# Mutating a minibinder against an LTXXQ motif family protein

The target is an LTXXQ motif family protein from Aquaspirillaceae.

Target sequence: MHGRMMGHMHAAMDPAKVDARLDKLKSALKLSNGQQAGWQRYADFVREQAKQHREQFDKMREQTPPTRAPERMERMSEHMQLRMKSMEAMKDETRRFYDTLTDTQKTAFDQAMPQPRHGKR

Starting binder sequence: SEEEDERILEKMLEVFGDDVEYLAAMAREYFGPASPERIERALAFFERRLSREDYEEVRRLMLR

Here is the predicted structure of the unmutated complex.
């Protein structure tokens, strides 16, 4: 099985699965002592994003869907906005951590995260 | 309209495409009261964009 997109790191709603994925990534990176604080910040951020994502999904499932179309559109828009904010924050934090890595470590990070398929539009 | 549905589906895929449970839940909520034709068009859209594995899961969740 090939690895999935970075979404596996933040789309998994089970905190234990997120921890396992972070442990696997950390092992692949072979971080130096000077990199441990940056890793901890990144890992804490990933865990917090997974928690918020799970909470938003659970909240949606527990609420009765709106009967009227405009209210359904509004609720969908709210969930999309929250998700887009999370994706931008994850992108920023991932970049911040990635830029602290050596070239060899960046290669390991890329291999742990599936690359988007290159191709035609 | 069809154009409007396709824009929404593009956005859903952009925003939720890495979480098939969330994607299916959002699509089912938006299209659930829709006609069978709209549901089939949405599934055809996902079939063209998702891996076979993810599409089968979304289809299962949307049609259950």
């Amino acid at each position: 099985m090939h690895g999935r997109m970075m979404g596996h790191m933040h789309a998994a709603m089970d905190p234990a699965k997120v921890d396992a994925r972070l442990d696997k990534l950390k092992s692949a990176l072979k971080l130096s002592n000077g990199q441990q604080a940056g890793w901890q910040r990144y890992a804490d951020f990933v865990r917090e994003q997974a928690k918020q994502h799970r909470e938003q999904f659970d909240k949606m499932r527990e609420q009765t869907p709106p009967t009227r179309a405009p209210e359904r559109m509004e609720r969908m828009s709210e969930h999309m906005q929250l998700r887009m904010k999370s994706m931008e924050a994850m992108k920023d934090e991932t970049r911040r951590f990635y830029d602290t890595l050596t070239d060899t470590q960046k290669t390991a990070f890329d291999q742990a995260m599936p690359q988007p398929r290159h191709g035609k539009r | 309209s069809e154009e409007e549905d396709e824009r929404i589906l593009e956005k859903m895929l952009e925003v939720f495409g890495d979480d098939v449970e969330y994607l299916a839940a959002m699509a089912r909520e938006y299209f659930g009261p829709a006609s069978p034709e709209r549901i089939e068009r949405a599934l055809a859209f996902f079939e063209r964009r998702l891996s076979r594995e993810d599409y089968e899961e979304v289809r299962r969740l949307m049609l259950r």

All structures and binding effects here are computed predictions, not measurements.

## Phe16Tyr, Glu29Asp and Tyr30Glu

Under Phe16Tyr, Glu29Asp and Tyr30Glu, the interface is predicted to become much weaker. In the starting design, our baseline, binder Phe16 rests against target His79, Met80 and Arg83, Glu29 forms a salt bridge with target Arg75, and Tyr30 covers target Met76. The mutant cannot be placed reliably, so its contacts are unknown. Putting a charge beside a greasy methionine is one plausible cost.

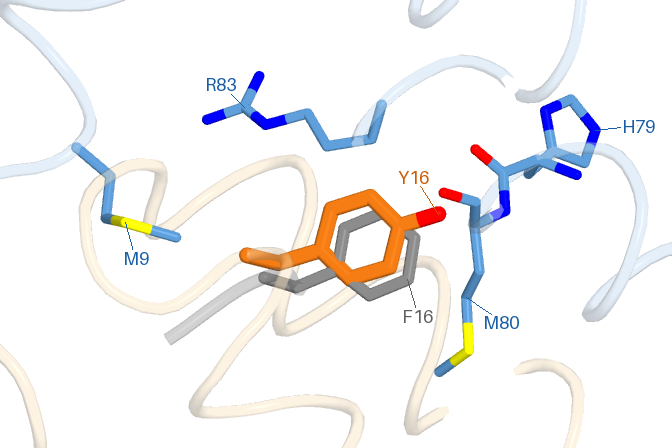
Phe16Tyr, with the old side chain gray, the new one orange, and target residues including His79, Met80 and Arg83 blue. Dashes in these pictures mark polar contacts in a single prediction; the text goes by what most predictions agree on, which may be fewer bonds.

## Lys11Leu, Phe16Tyr and Met26Thr

Once Lys11Leu, Phe16Tyr and Met26Thr are made, the modelled interaction is undermined. Binder Leu11 still meets target Met80, and Tyr16 gains hydrogen bonds to target His53 and His79. However, the shorter Thr26 loses target Met60 and His79, and the binder shifts. New hydrogen bonds apparently need not repay disturbed packing.

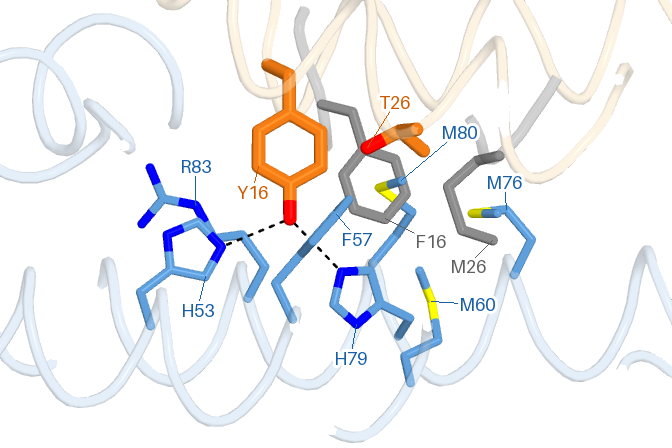
Phe16Tyr and Met26Thr among target His53, Met60, Met76 and His79.

## Asp18Glu, Asp19Tyr and Tyr22Arg

The Asp18Glu, Asp19Tyr and Tyr22Arg mutant is predicted to be a far weaker binder than the baseline. Originally, binder Asp18 pairs with target Arg83, Asp19 hydrogen-bonds to target His53, and Tyr22 lies against target His53, Phe57 and Met60. No dependable arrangement emerges for the mutant, but replacing that well-surrounded ring may be costly.

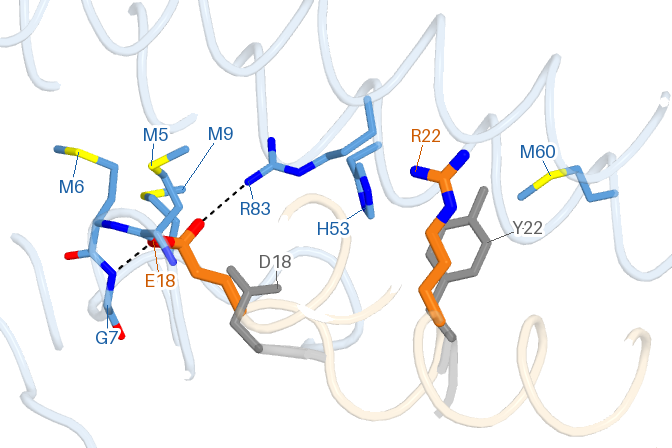
Asp18Glu and Tyr22Arg with target Gly7, His53, Met60 and Arg83.

## Glu21Arg, Tyr22Gln, Glu29Leu and Glu53Tyr

In the Glu21Arg, Tyr22Gln, Glu29Leu and Glu53Tyr mutant, the binder's computed hold is weaker. The binder moves, with Arg21 still on target Phe57 and Tyr53 reaching target His10. Binder Gln22 hydrogen-bonds to target Arg83 but gives up target His53, Met60 and His79, while Leu29 exchanges a salt bridge for packing. Losing the tyrosine is again a reasonable suspect.

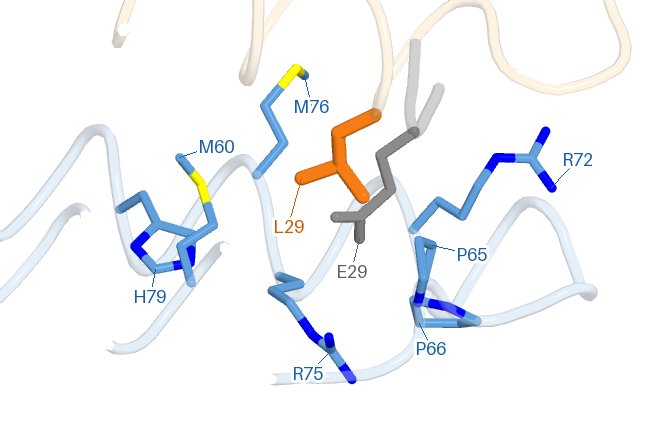
Glu29Leu near target Pro65, Arg72, Arg75 and Met76.

## Lys11Phe, Glu21Ile and Tyr30Phe

Put simply, Lys11Phe, Glu21Ile and Tyr30Phe are expected to make the binder stick much less tightly. The original residues touch target Met80, Phe57 and Met76, respectively, so greasier replacements look chemically sensible. Yet the mutant has no trustworthy placement, and the old contacts do not explain why.

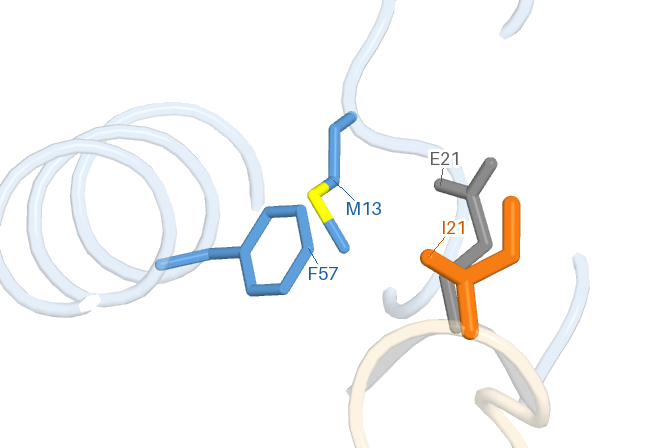
Glu21Ile, overlaid on the baseline's pose, beside target Met13 and Phe57.

## Glu14Gln, Asp19Gln, Glu21Val and Glu29Asn

When Glu14Gln, Asp19Gln, Glu21Val and Glu29Asn are introduced, the predicted complex is far weaker. Four negative charges disappear, including the binder's partners for target His53 and Arg75. This may reduce attraction to an arginine-rich surface, although the mutant's geometry is too uncertain to check.

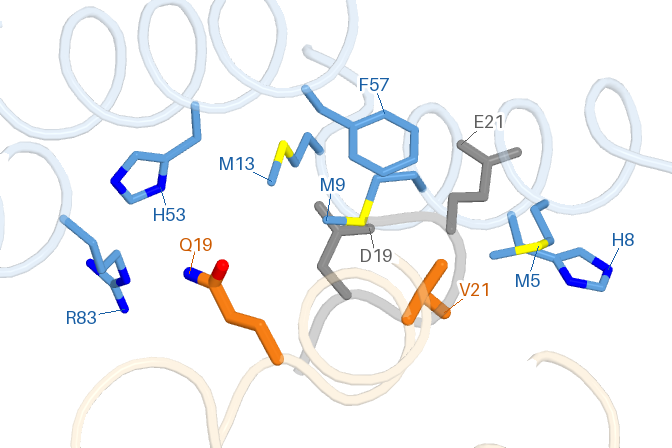
Asp19Gln and Glu21Val with target Met13, His53, Phe57 and Arg83.

## Ile8Leu, Lys11Arg, Phe16Val and Glu29Met

Under Ile8Leu, Lys11Arg, Phe16Val and Glu29Met, the modelled interface becomes weaker. In a shifted pose, binder Leu8 and Arg11 meet target Met80, and Met29 packs broadly but cannot form the salt bridge. Binder Val16 only grazes target Ala11 and Arg83, and Tyr22 loses its hydrogen bond to target His79. Valine may be too small to replace the phenyl ring.

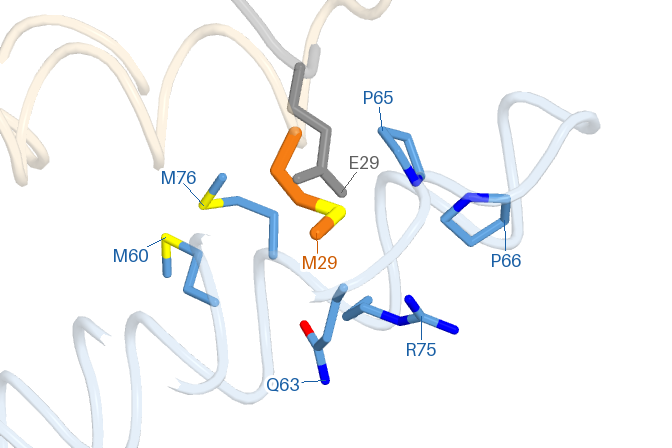
Glu29Met among target Met60, Gln63, Pro65, Arg75 and Met76.

## Ala25Leu, Glu29His and Asp54Glu

The Ala25Leu, Glu29His and Asp54Glu mutant is predicted to be a stronger binder and becomes the baseline. Where binder Ala25 reaches only target Met60, leucine adds target Phe57 and Arg61. Binder His29 nestles among target Met60, Gln63, Pro65 and Arg75, hydrogen-bonding to that arginine and to the methionine's backbone. Binder position 54 switches its salt bridge from target Arg4 to Arg117. Fuller packing along the binder's second helix probably helps, though this mutant cannot apportion credit.

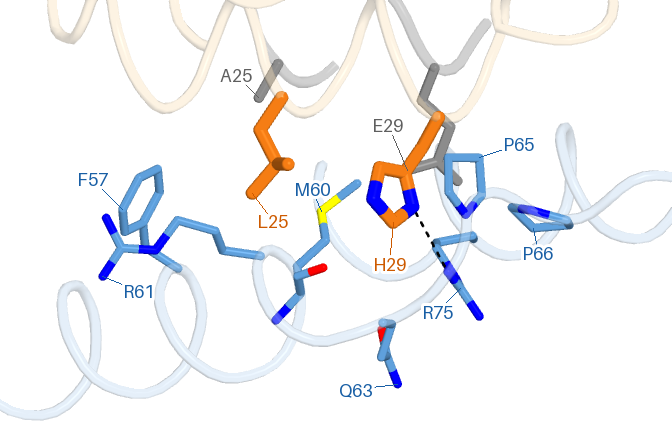
Glu29His and Ala25Leu with target Phe57, Met60, Arg61, Pro65 and Arg75.

## Tyr30Phe, Arg48Glu, Arg49His and Leu61Glu

In the Tyr30Phe, Arg48Glu, Arg49His and Leu61Glu mutant, the predicted hold is stronger, and all four mutations carry forward. Binder Phe30 keeps the tyrosine's contacts with target Arg72, Met73 and Met76, the other three make no lasting contact, and Pro33 gains target Pro65. These contacts explain little. A more negative binder might suit the target's arginines.

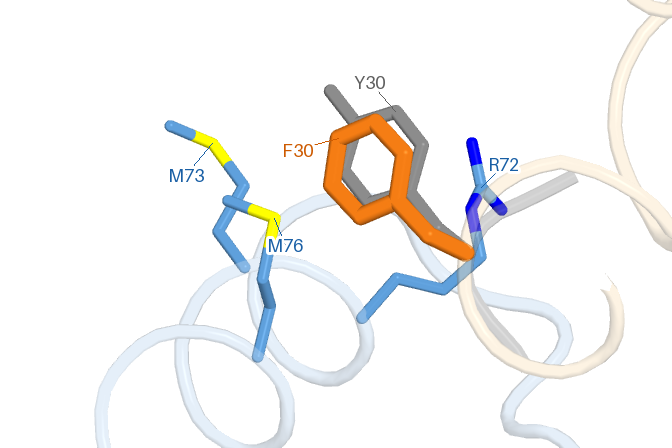
Tyr30Phe beside target Arg72, Met73 and Met76.

## Glu54Asp

Put simply, Glu54Asp is expected to leave the binder sticking about as before, so Glu54 stays. Neither side chain holds a stable target contact in this comparison. The salt bridge seen earlier at this position is therefore probably not an anchor.

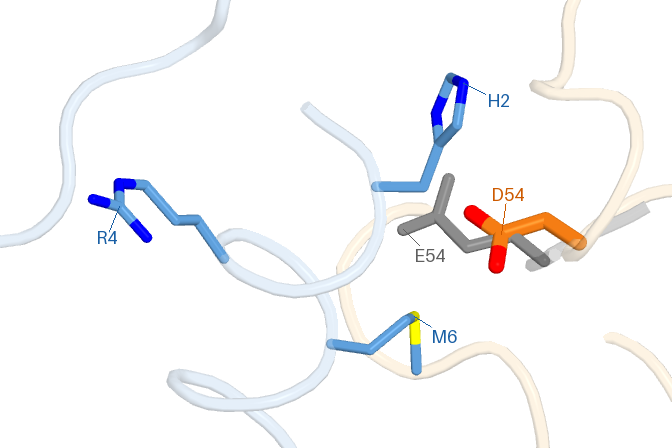
Glu54Asp with target His2, Arg4 and Met6.

## Glu21Arg

When Glu21Arg is introduced, the computed complex is about as tight, and the baseline stands. Both side chains lie against target Met13 and Phe57. Since reversing the charge matters so little, the contact may rely on the hydrocarbon stretch that both possess.

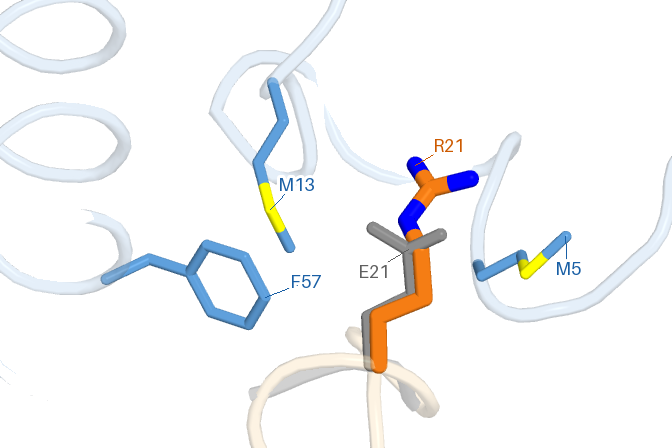
Glu21Arg beside target Met5, Met13 and Phe57.

## Met26Leu

Under Met26Leu, the interface is predicted to become stronger, giving a new baseline. Leucine keeps target Met60 and His79 but releases target Met76 and Met80. Elsewhere, binder Asp19 trades its hydrogen bond to target His53 for a salt bridge with target Arg83, while Tyr22 gains target Met13 and Leu13 gains target Arg117. The mutated residue itself touches less, so perhaps its compact, less flexible shape lets its neighbours settle better.

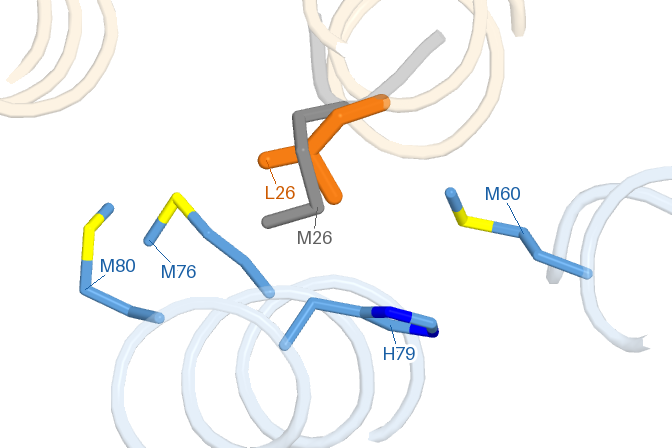
Met26Leu among target Met60, Met76, His79 and Met80.

## Val15Thr, Asp18Gln and His49Gln

Once Val15Thr, Asp18Gln and His49Gln are made, the modelled interaction is roughly preserved, and none is kept. Binder Thr15 retains target Met80 and Arg83 but loses target Met84. In the binder's loop, Gln18 leaves target His10 to hydrogen-bond with the backbone of target Gln115, while position 49 stays marginal. These changes may be minor or may cancel.

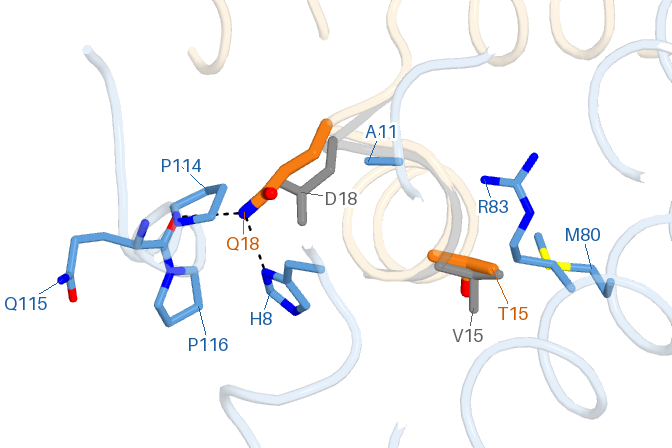
Asp18Gln and Val15Thr with target Met80, Arg83 and Gln115.

## Glu10Val, Glu21Gln, Leu26Phe and Phe30Ile

The Glu10Val, Glu21Gln, Leu26Phe and Phe30Ile mutant is predicted to bind far more weakly than the baseline. Binder Val10 stays out of the interface, and Gln21 loses a salt bridge that the current baseline makes with target Arg54. Binder Phe26 adds target Met76, while Ile30 loses target Met73 and a backbone hydrogen bond with target Arg72. Extra bulk at binder position 26 and a missing ring one turn away could both spoil the fit.

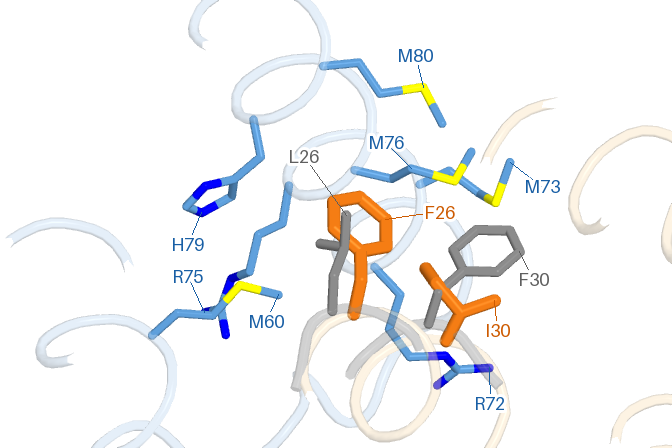
Leu26Phe and Phe30Ile among target Met60, Arg72, Met73, Met76 and His79.

## Glu6Tyr, Glu10Arg, Glu21Thr and Tyr22His

In the Glu6Tyr, Glu10Arg, Glu21Thr and Tyr22His mutant, the computed hold is weaker. Binder positions 6 and 10 make no persistent contact, and Thr21 drops the bridge to target Arg54. Binder His22 hydrogen-bonds to target His79 and Arg83 but no longer reaches target Met13, His53 or Met60. As with glutamine here, hydrogen bonding seems a poor substitute for tyrosine's broad packing.

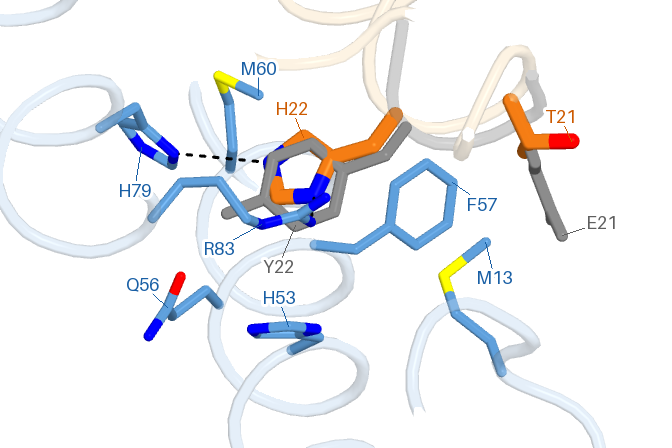
Tyr22His and Glu21Thr with target Met13, Phe57, His79 and Arg83.

## His29Glu

Put simply, His29Glu is predicted to make the binder stick less tightly. Glutamate restores the salt bridge with target Arg75 but loses the packing against target Met60 and Gln63 and the hydrogen bond to that methionine's backbone. This lone reversal isolates the histidine's contribution, and suggests that a ring that both packs and hydrogen-bonds is worth more here than a charge pair.

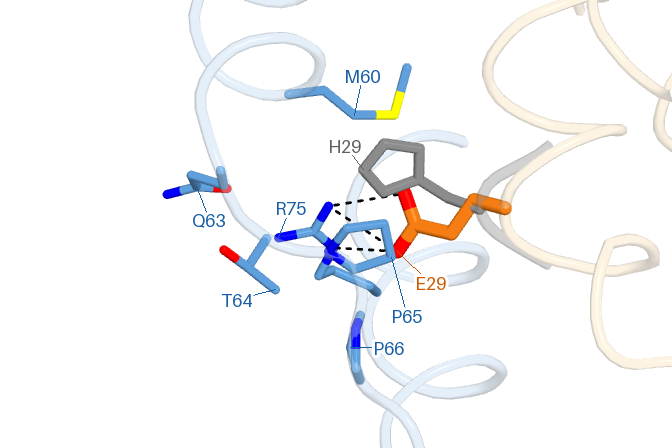
His29Glu among target Met60, Gln63, Pro65 and Arg75.

## Glu14Tyr, Phe16Trp, Asp18Lys and Arg28Met

When Glu14Tyr, Phe16Trp, Asp18Lys and Arg28Met are introduced, the modelled complex is much weaker. Binder Tyr14 only brushes target Met87, Lys18 brings a positive charge against target Arg117, and Met28 loses target Pro65. Binder Trp16 keeps phenylalanine's partners, but Ile8, Lys11 and Leu13 on the same helix each lose a contact. Crowding by the larger ring and charge repulsion are both plausible causes.

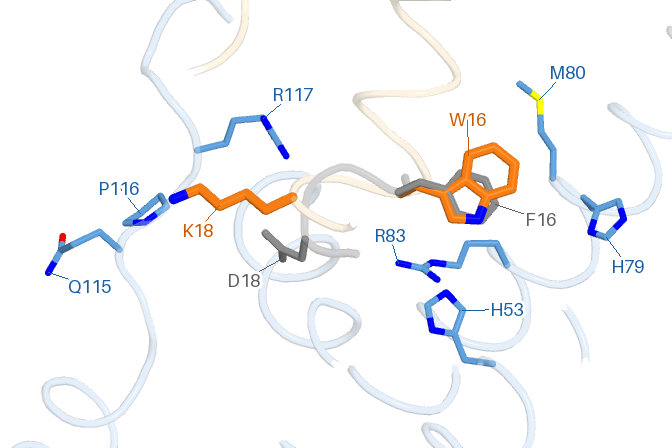
Phe16Trp and Asp18Lys with target His79, Met80, Arg83 and Arg117.

## What this target wants from a binder

The best design carries Ala25Leu, Met26Leu, Glu29His, Tyr30Phe, Arg48Glu, Arg49His, Asp54Glu and Leu61Glu. It is predicted to bind far better than the start, through a confidently modelled interface.

Final binder sequence: SEEEDERILEKMLEVFGDDVEYLALLARHFFGPASPERIERALAFFEEHLSREEYEEVRREMLR

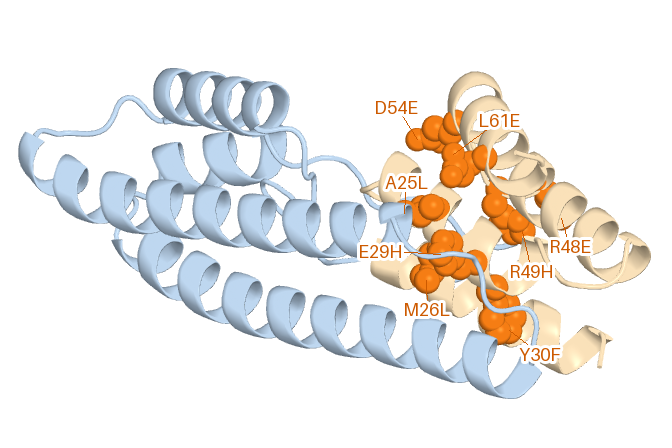
The whole final complex, with the target pale blue, the binder pale orange, and side chains that differ from the start as orange spheres.

The predictions favor a binder whose first two helices fit closely against the target's methionine-rich helices. On the first, they favor Phe16 against target His79, Met80 and Arg83. On the second, they favor Tyr22 spanning target Phe57 and His79, leucines at 25 and 26 around target Met60, His29 between target Met60 and Arg75, and an aromatic ring at 30 over target Met73 and Met76. Only Leu26 and His29 are supported by single mutations; the rest are inferred from combinations.

Binder positions 21 and 54 tolerate the single swaps tried. The predictions argue against resizing or adding a hydroxyl to binder Phe16, replacing Tyr22, losing the ring at 30, stripping several acidic residues at once, or adding hydrophobic groups without regard to shape.